Our target is a cyclin-like domain-containing protein from Bilateria, and the sequence here may be just one domain of it. The site is mostly helical, mixing hydrophobic side chains with charged ones and histidines. Our binder is a nanobody of 122 residues, numbered sequentially rather than by an antibody scheme.

The target sequence: MAGAQEKWYFTKDQLQNSPSRKCGLDADKELAYRQQAANLIQDMGQRLQVSQLCINTAIVYMHRFYAFHSFTQFHRNAIAAAALFLAAKVEEQPRKLEYVIKVAHVCLHRGEGVNALTSEQYQEQI

The starting nanobody: QVQLVESGGGSVQPGESLRLSCQASGRLSDFFAMAWYRQAPGKQRELVARIDIFGGTKYGDSAWGRFTISRDNTRNTVYLQMTSLNVEDTAVYYCNGAVVNEADIDDTTDYWGRGTQVTVSS

Folding the sequences together gives this model.
């Protein structure tokens, strides 16, 4: 699990039988999606100028969410933004929701333009 | 060069339904939010519904409970499903897309369609 050095308190069975796996997402793709969501949270958090503790909290929220929900049903980019919004409130560094959405949009477009991955891949993630 | 083209307007009787469509020439993901506004003769343009890139919605007071905004990223189209229409819903309905400047998040630009007429009369 490629999180920001945060511990997960889930059993091996929960990881092998995740909701995403039950919905047909293979383990490699689930891991990639978890890394992509964590990276997006890190990027957004830096742009929102929230603390690294806030960013780490949001990453934990994202991983906990997907322990009970499938990536095939809840898109990782939306959950990343929601997790950061919530974490910012919990860590007493709140940001307006519209601002979080704008920052998310910018981060996703910058990645599309810089990463050789096509706009088709970006639309699939949205 | 972004273009928004509305369709689906027309004349209906009170109580009937219409679905408006707004097709973007680019991708819907280029906008951080899409919206429908309307303007009746002699009145100011008002928000009807807004949807963000994550599907969060906001409705104007006149639309609440009767209208639904949705989007289909595959078809680059935003919809406004209008039900229980009454004569006060008669207006030109405009599609709106908002773009944020990547270099300055506080700098946004609104793009507007030309509008589609909805007329509700008996």
């Amino acid at each position: 699990m490629a999180g920001a050095q945060e511990k997960w308190y889930f059993t091996k069975d929960q990881l092998q039988n995740s909701p995403s796996r039950k919905c047909g997402l293979d383990a490699d793709k689930e891991l990639a999606y978890r890394q992509q969501a964590a990276n997006l949270i890190q990027d957004m958090g830096q742009r929102l100028q929230v603390s690294q503790l806030c960013i780490n909290t949001a990453i934990v929220y994202m991983h906990r969410f997907y322990a009970f929900h499938s990536f095939t049903q809840f898109h990782r980019n939306a959950i990343a933004a929601a997790a950061l919004f919530l974490a910012a409130k919990v860590e007493e560094q709140p940001r307006k929701l519209e601002y979080v959405i704008k920052v998310a949009h910018v981060c996703l477009h910058r990645g599309e333009g810089v990463n050789a991955l096509t706009s088709e891949q970006y639309q699939e993630q949205i | 060069q972004v273009q928004l083209v509305e369709s689906g307007g027309g004349s209906v009787q009170p109580g009937e339904s219409l679905r408006l469509s707004c097709q973007a020439s680019g991708r819907l993901s280029d906008f951080f939010a899409m919206a429908w506004y309307r303007q009746a003769p002699g009145k100011q343009r008002e928000l009807v519904a807004r949807i963000d890139i994550f599907g969060g919605t906001k409705y104007g007071d006149s639309a609440w409970g009767r209208f639904t905004i949705s989007r289909d990223n595959t078809r680059n189209t935003v919809y406004l499903q209008m039900t229980s229409l009454n004569v006060e819903d008669t207006a030109v309905y405009y599609c709106n897309g908002a773009v944020v400047n990547e270099a300055d998040i506080d700098d946004t630009t609104d793009y507007w369609g030309r509008g589609t007429q909805v007329t509700v009369s008996s």

Every structure and every change in binding here is a computational prediction, unconfirmed by measurement.

At the start, all three of the nanobody's binding loops reach the target. CDR1 brings R27, S29 and F32, CDR2 brings D52, I53 and F54, and CDR3 brings E102 and I105. We compare each design with the parent sequence, meaning the best one so far.

## Design 1: F32Q

Computationally, the binder carrying F32Q compares very unfavorably with the parent sequence. In CDR1, F32 lies against the target's E98, K102 and H105. Glutamine might seem a natural partner for such polar residues, but the model can no longer place the nanobody reliably. The flat ring probably matters, since it can rest against a histidine and the carbon stretches of charged side chains.

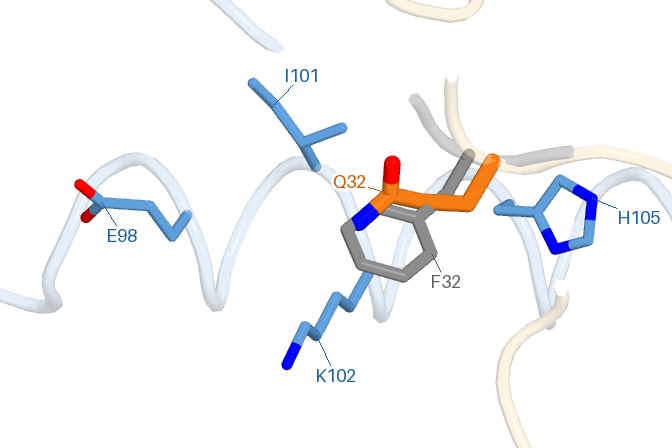
F32Q beside the target's E98, I101, K102 and H105, with the old side chain gray, the new one orange and the target's residues blue. The close-ups each come from a single predicted structure, whose polar contacts are dashed; the text goes by what most predictions agree on, which may be fewer bonds.

## Design 2: S29W and E102L

Engineered into the parent sequence, the S29W and E102L mutations are predicted to loosen binding greatly. In the parent, S29 of CDR1 makes backbone hydrogen bonds with the target's H105 and H109 and touches Y122, while E102 of CDR3 rests on the target's V106. Both replacements add hydrophobic surface, but no dependable complex emerges, so we cannot tell which is responsible.

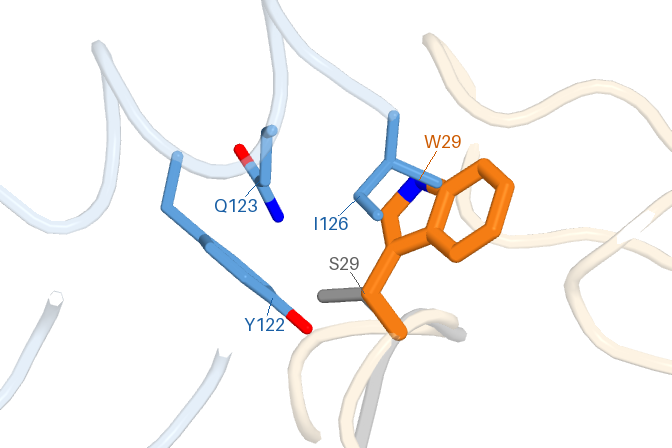
S29W, laid onto the parent's pose, with the target's Y122, Q123 and I126.

## Design 3: D30S and I53V

Think of D30S with I53V as a predicted downgrade to binding. The nanobody's D30 only grazes the target's H105 and H109, whereas I53, in CDR2, sits against I101 and H105. Serine removes a charge, and valine shortens a hydrophobic side chain by one carbon. A poorer fit at position 53 is plausible, but the pose is uncertain and the mutations come together.

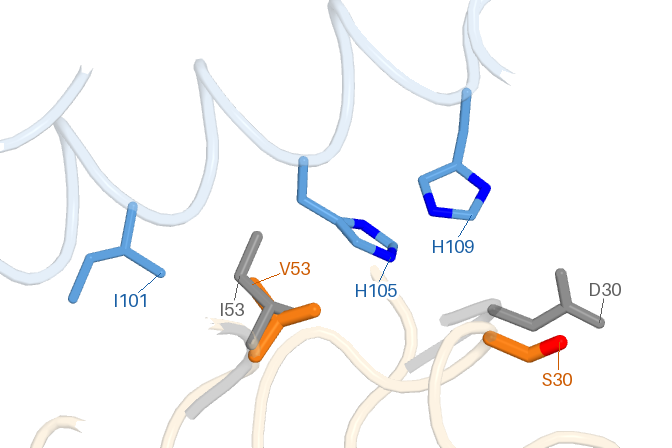
I53V and D30S near the target's I101, H105 and H109.

## Design 4: F32D

When F32D is introduced, the modelled complex is much weaker, with no trustworthy pose. Aspartate removes the ring that meets the target's E98, K102 and H105. It could in principle pair with the lysine, but it is short and brings negative charge toward E98. Since neutral glutamine also fares badly, the missing ring is the simpler explanation.

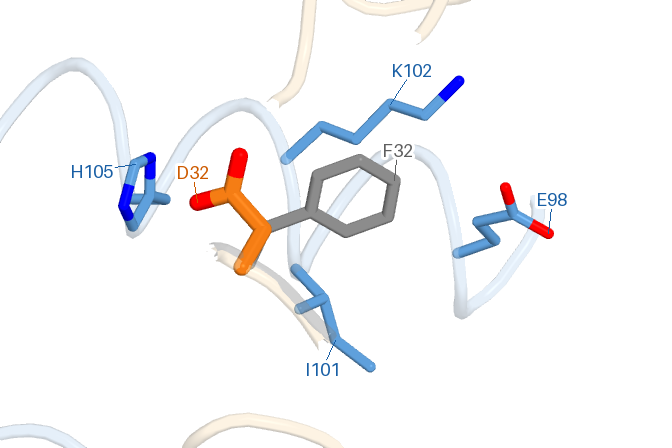
F32D, superimposed on the parent's pose, with the target's E98, I101, K102 and H105.

## Design 5: F32T and F54V

Owing to F32T and F54V together, the predicted complex weakens sharply. Two aromatic rings give way to small, branched side chains. Besides the contacts of F32, this puts at risk those of F54, which covers the target's N77, A78, A81 and A104. Alanines leave room for a large partner, and valine probably cannot fill it, though the model offers no reliable structure to check.

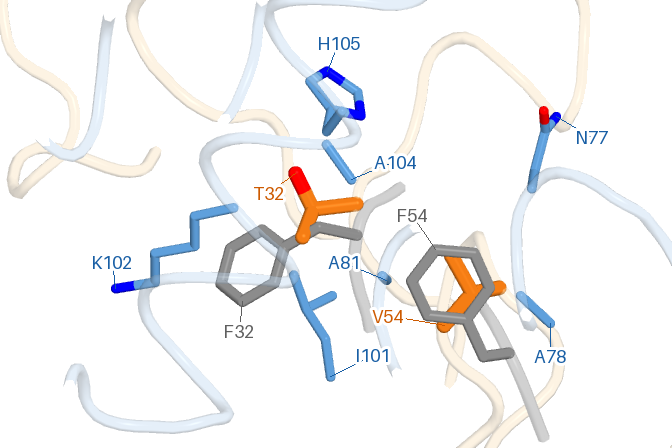
F54V and F32T with the target's N77, A78, A81, I101, K102, A104 and H105.

## Design 6: S29W and F32Y

Computationally, the binder carrying S29W and F32Y compares favorably with the parent sequence. Where serine offered little surface, W29 spreads across the target's L108, H109, Y122, Q125 and I126. It keeps the backbone hydrogen bonds with H105 and H109, adds one with Y122, and forms a further hydrogen bond to H109.

Y32 retains the contacts of phenylalanine, and its hydroxyl allows a hydrogen bond to the target's E98. Elsewhere, the nanobody's N73 meets Y122, and its V100 meets K102. Either mutation could contribute, and both are carried forward in the new parent sequence.

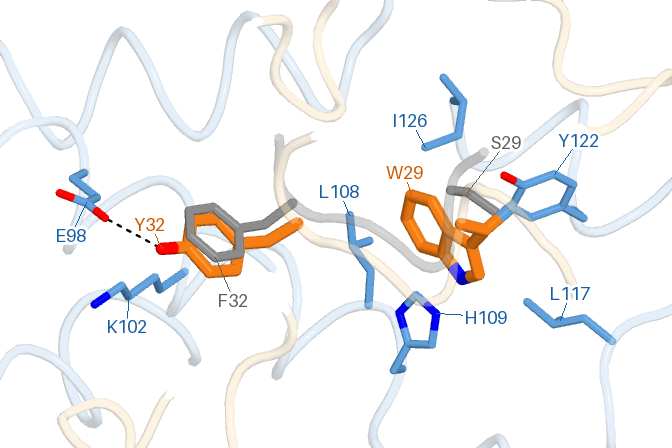
S29W and F32Y among the target's E98, K102, L108, H109, L117, Y122 and I126.

## Design 7: W29F

Engineered into this parent, the W29F mutation is expected to loosen binding severely. Phenylalanine is still aromatic, but it is smaller and lacks tryptophan's hydrogen-bonding ring nitrogen. The model finds no convincing placement. This single change suggests that the patch around the target's L108, H109 and Y122 needs tryptophan's breadth, its nitrogen, or both.

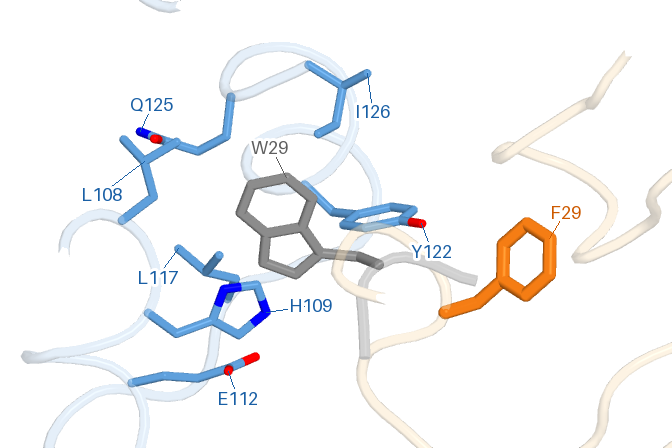
W29F, overlaid on the parent's pose, with the target's L108, H109, E112, L117, Y122, Q125 and I126.

## Design 8: R27N and D52E

Think of R27N with D52E as a major downgrade to predicted binding. In CDR1, R27 forms a salt bridge with the target's E112, whereas the short, neutral asparagine finds no lasting partner. In CDR2, D52 rests against the target's I101, which the longer glutamate only brushes.

The nanobody's W29 also loses its hydrogen bonds with H105 and H109 and now touches the target's H75 and N77, while D30 picks up a backbone hydrogen bond with H105. Losing the salt bridge may let CDR1 slip, although D52E could share the blame.

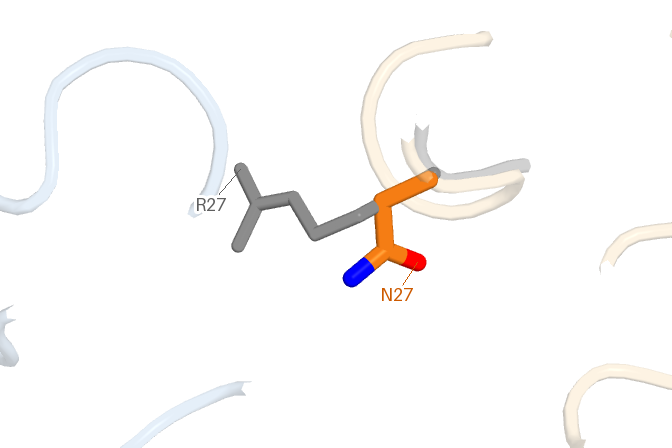
R27N, with the parent laid onto the new pose and no target residue near enough to be drawn.

## Design 9: W29L and I53T

When W29L and I53T are introduced, the computed complex is far weaker. Leucine only skims the target's H105 and H109, giving up tryptophan's broad contact and hydrogen bonds. The more polar T53 hardly reaches I101 or H105, whereas isoleucine leaned on H105. The nanobody's N73 also leaves the target's Y122. We cannot separate the mutations, but the result agrees with W29F: hydrophobicity alone seems insufficient at position 29.

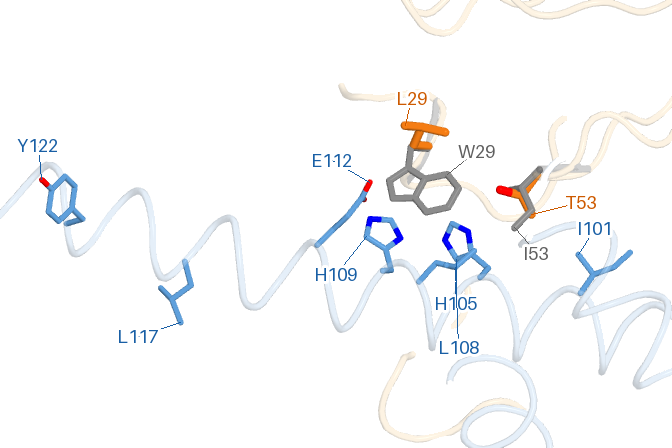
W29L and I53T with the target's I101, H105, L108, H109, E112, L117 and Y122.

## Design 10: D30E and T108S

Owing to D30E and T108S, the complex is predicted to weaken. The parent's D30 lies near the like-charged E112 of the target, and glutamate keeps that charge while making only glancing contact with H105 and H109. In CDR3, T108 presses against the target's K102, but serine, lacking the methyl group, scarcely does.

The pose shifts as well. The nanobody's I105 gains a backbone hydrogen bond with K102, while W29 loses a hydrogen bond to H109. The losses apparently outweigh the gain.

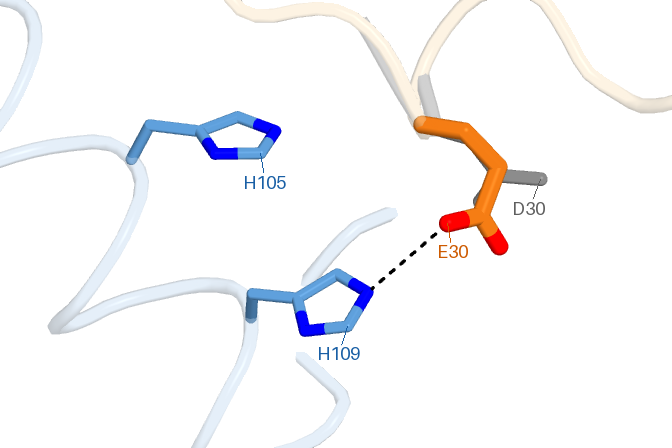
D30E near the target's H105 and H109, with the parent laid onto the new pose.

## Design 11: R27L and F31R

Computationally, the binder carrying R27L and F31R fares far worse than the parent sequence. Leucine cannot keep the salt bridge to the target's E112. The nanobody's F31 makes only marginal contact with H105, though its ring might help shape CDR1. No reliable pose shows whether the new arginine finds a partner, but it evidently does not rescue the design.

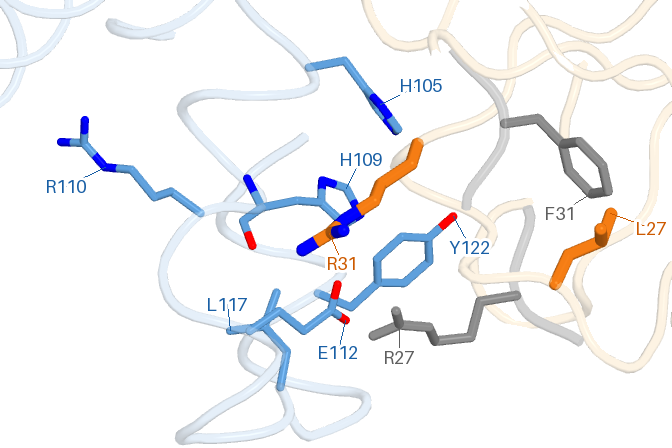
R27L and F31R, placed on the parent's pose, with the target's H105, H109, R110, E112, L117 and Y122.

## Design 12: Y32W and T108I

Engineered into the parent sequence, Y32W and T108I loosen modelled binding drastically. The nanobody's Y32 hydrogen-bonds to the target's E98 and lies against K102 and H105, and its T108 also contacts K102. Both replacements are bulkier and lose a hydroxyl. Crowding around that lysine is one possibility, but the placement is too uncertain to say.

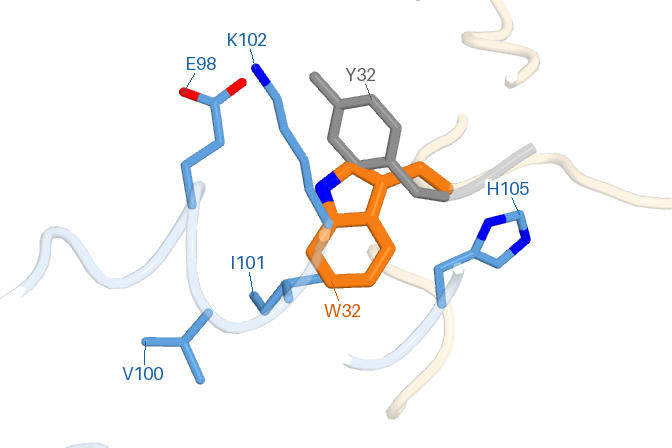
Y32W, set onto the parent's pose, with the target's E98, V100, I101, K102 and H105.

## Design 13: E102L

Think of E102L as a predicted upgrade to binding. The nanobody's glutamate held a charge against the target's hydrophobic V106. Leucine is presumably a better match, keeping that contact and extending to H109. Meanwhile, F54 gains contact with the target's I101, although W29 loses its backbone hydrogen bond with H105 and Y32 loses its bond to E98. E102L joins the parent sequence.

Now recall design 2, which has both W29 and L102 yet fares very poorly. It differs from this one only in having phenylalanine at position 32. So tyrosine matters in this combination, and with its hydrogen bond gone, the contacts do not explain why.

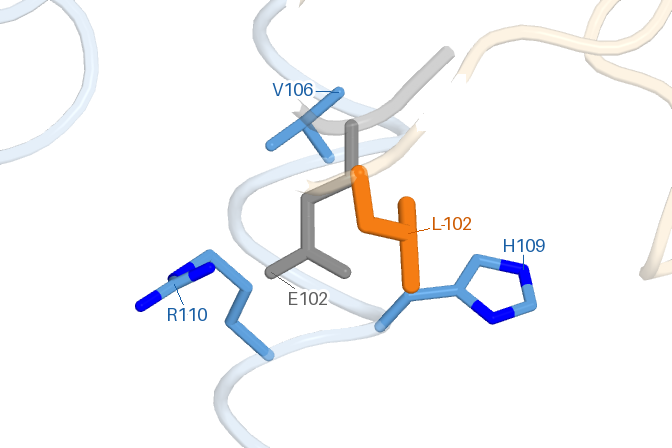
E102L beside the target's V106, H109 and R110.

## Design 14: D52L and I105F

When D52L and I105F are introduced, the predicted complex is much weaker, and its geometry is unresolved. Leucine looks reasonable beside the target's I101, but the aspartate it replaces might support the shape of CDR2. In CDR3, I105 nestles among the target's Y99, K102, V103 and V106, making a backbone hydrogen bond with K102. A rigid phenyl ring may not fit there, though either mutation could be the cause.

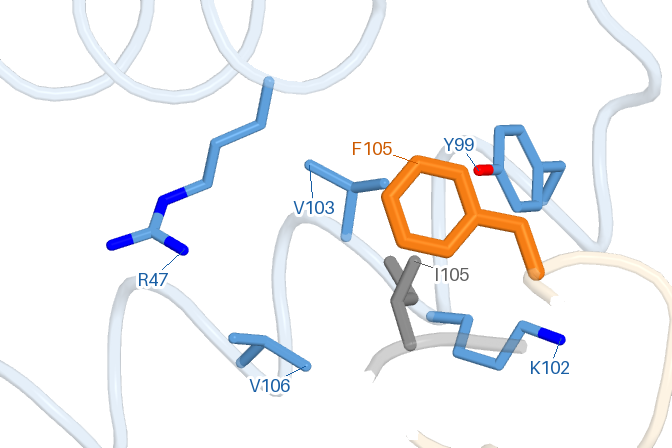
I105F, laid onto the parent's pose, with the target's R47, Y99, K102, V103 and V106.

## Design 15: R27K and Y32E

Owing to R27K and Y32E, the computed complex weakens greatly and has no settled pose. The parent's R27 pairs with the target's E112 and hydrogen-bonds to the backbone of L117. Lysine keeps the charge but may not manage both jobs. Glutamate removes the ring lying against the target's K102 and H105, echoing F32D, so we cannot judge lysine on its own.

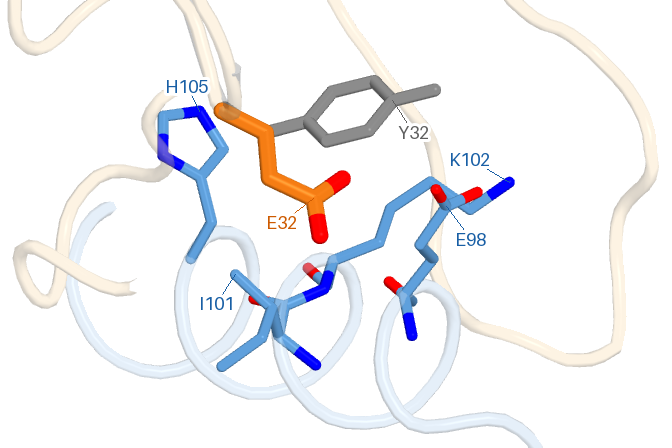
Y32E, overlaid on the parent's pose, with the target's E98, I101, K102 and H105.

## What the predictions favor

The best overall is design 13, which carries S29W, F32Y and E102L. It is predicted to bind far better than the starting nanobody, with moderate confidence in the modelled interface.

Its sequence: QVQLVESGGGSVQPGESLRLSCQASGRLWDFYAMAWYRQAPGKQRELVARIDIFGGTKYGDSAWGRFTISRDNTRNTVYLQMTSLNVEDTAVYYCNGAVVNLADIDDTTDYWGRGTQVTVSS

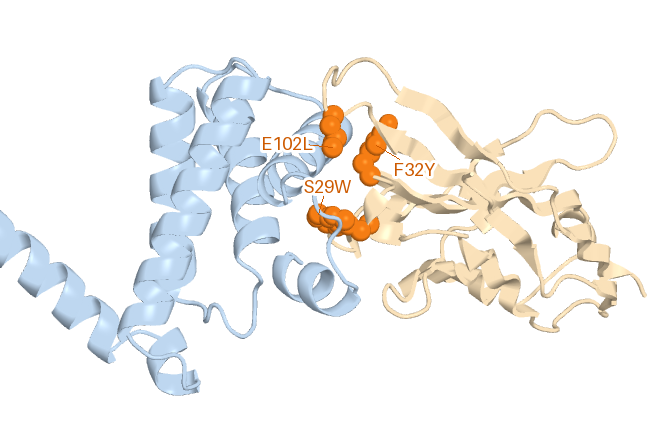
The whole final complex, with the target pale blue, the nanobody pale orange and the side chains that differ from the start as orange spheres.

So what does this target want? The best-supported preferences are tryptophan at nanobody position 29, across the target's L108, H109, Y122 and I126, tyrosine at 32, against K102 and H105, and leucine at 102, beside V106. These work as a set in the predictions, so carry them together.

The predictions also favor keeping the nanobody's R27 for the target's E112, I53 for H105, F54 for the alanine-rich patch, I105 for the surface around Y99 and V103, and D52 and T108 for I101 and K102, respectively. That evidence is softer, because these positions change only alongside others.

Avoid shrinking W29, replacing the ring at 32 with a small or acidic side chain, or giving up the salt bridge. And do not add bulk indiscriminately: the predictions favor hydrophobic side chains matched in size and shape to the patch they meet.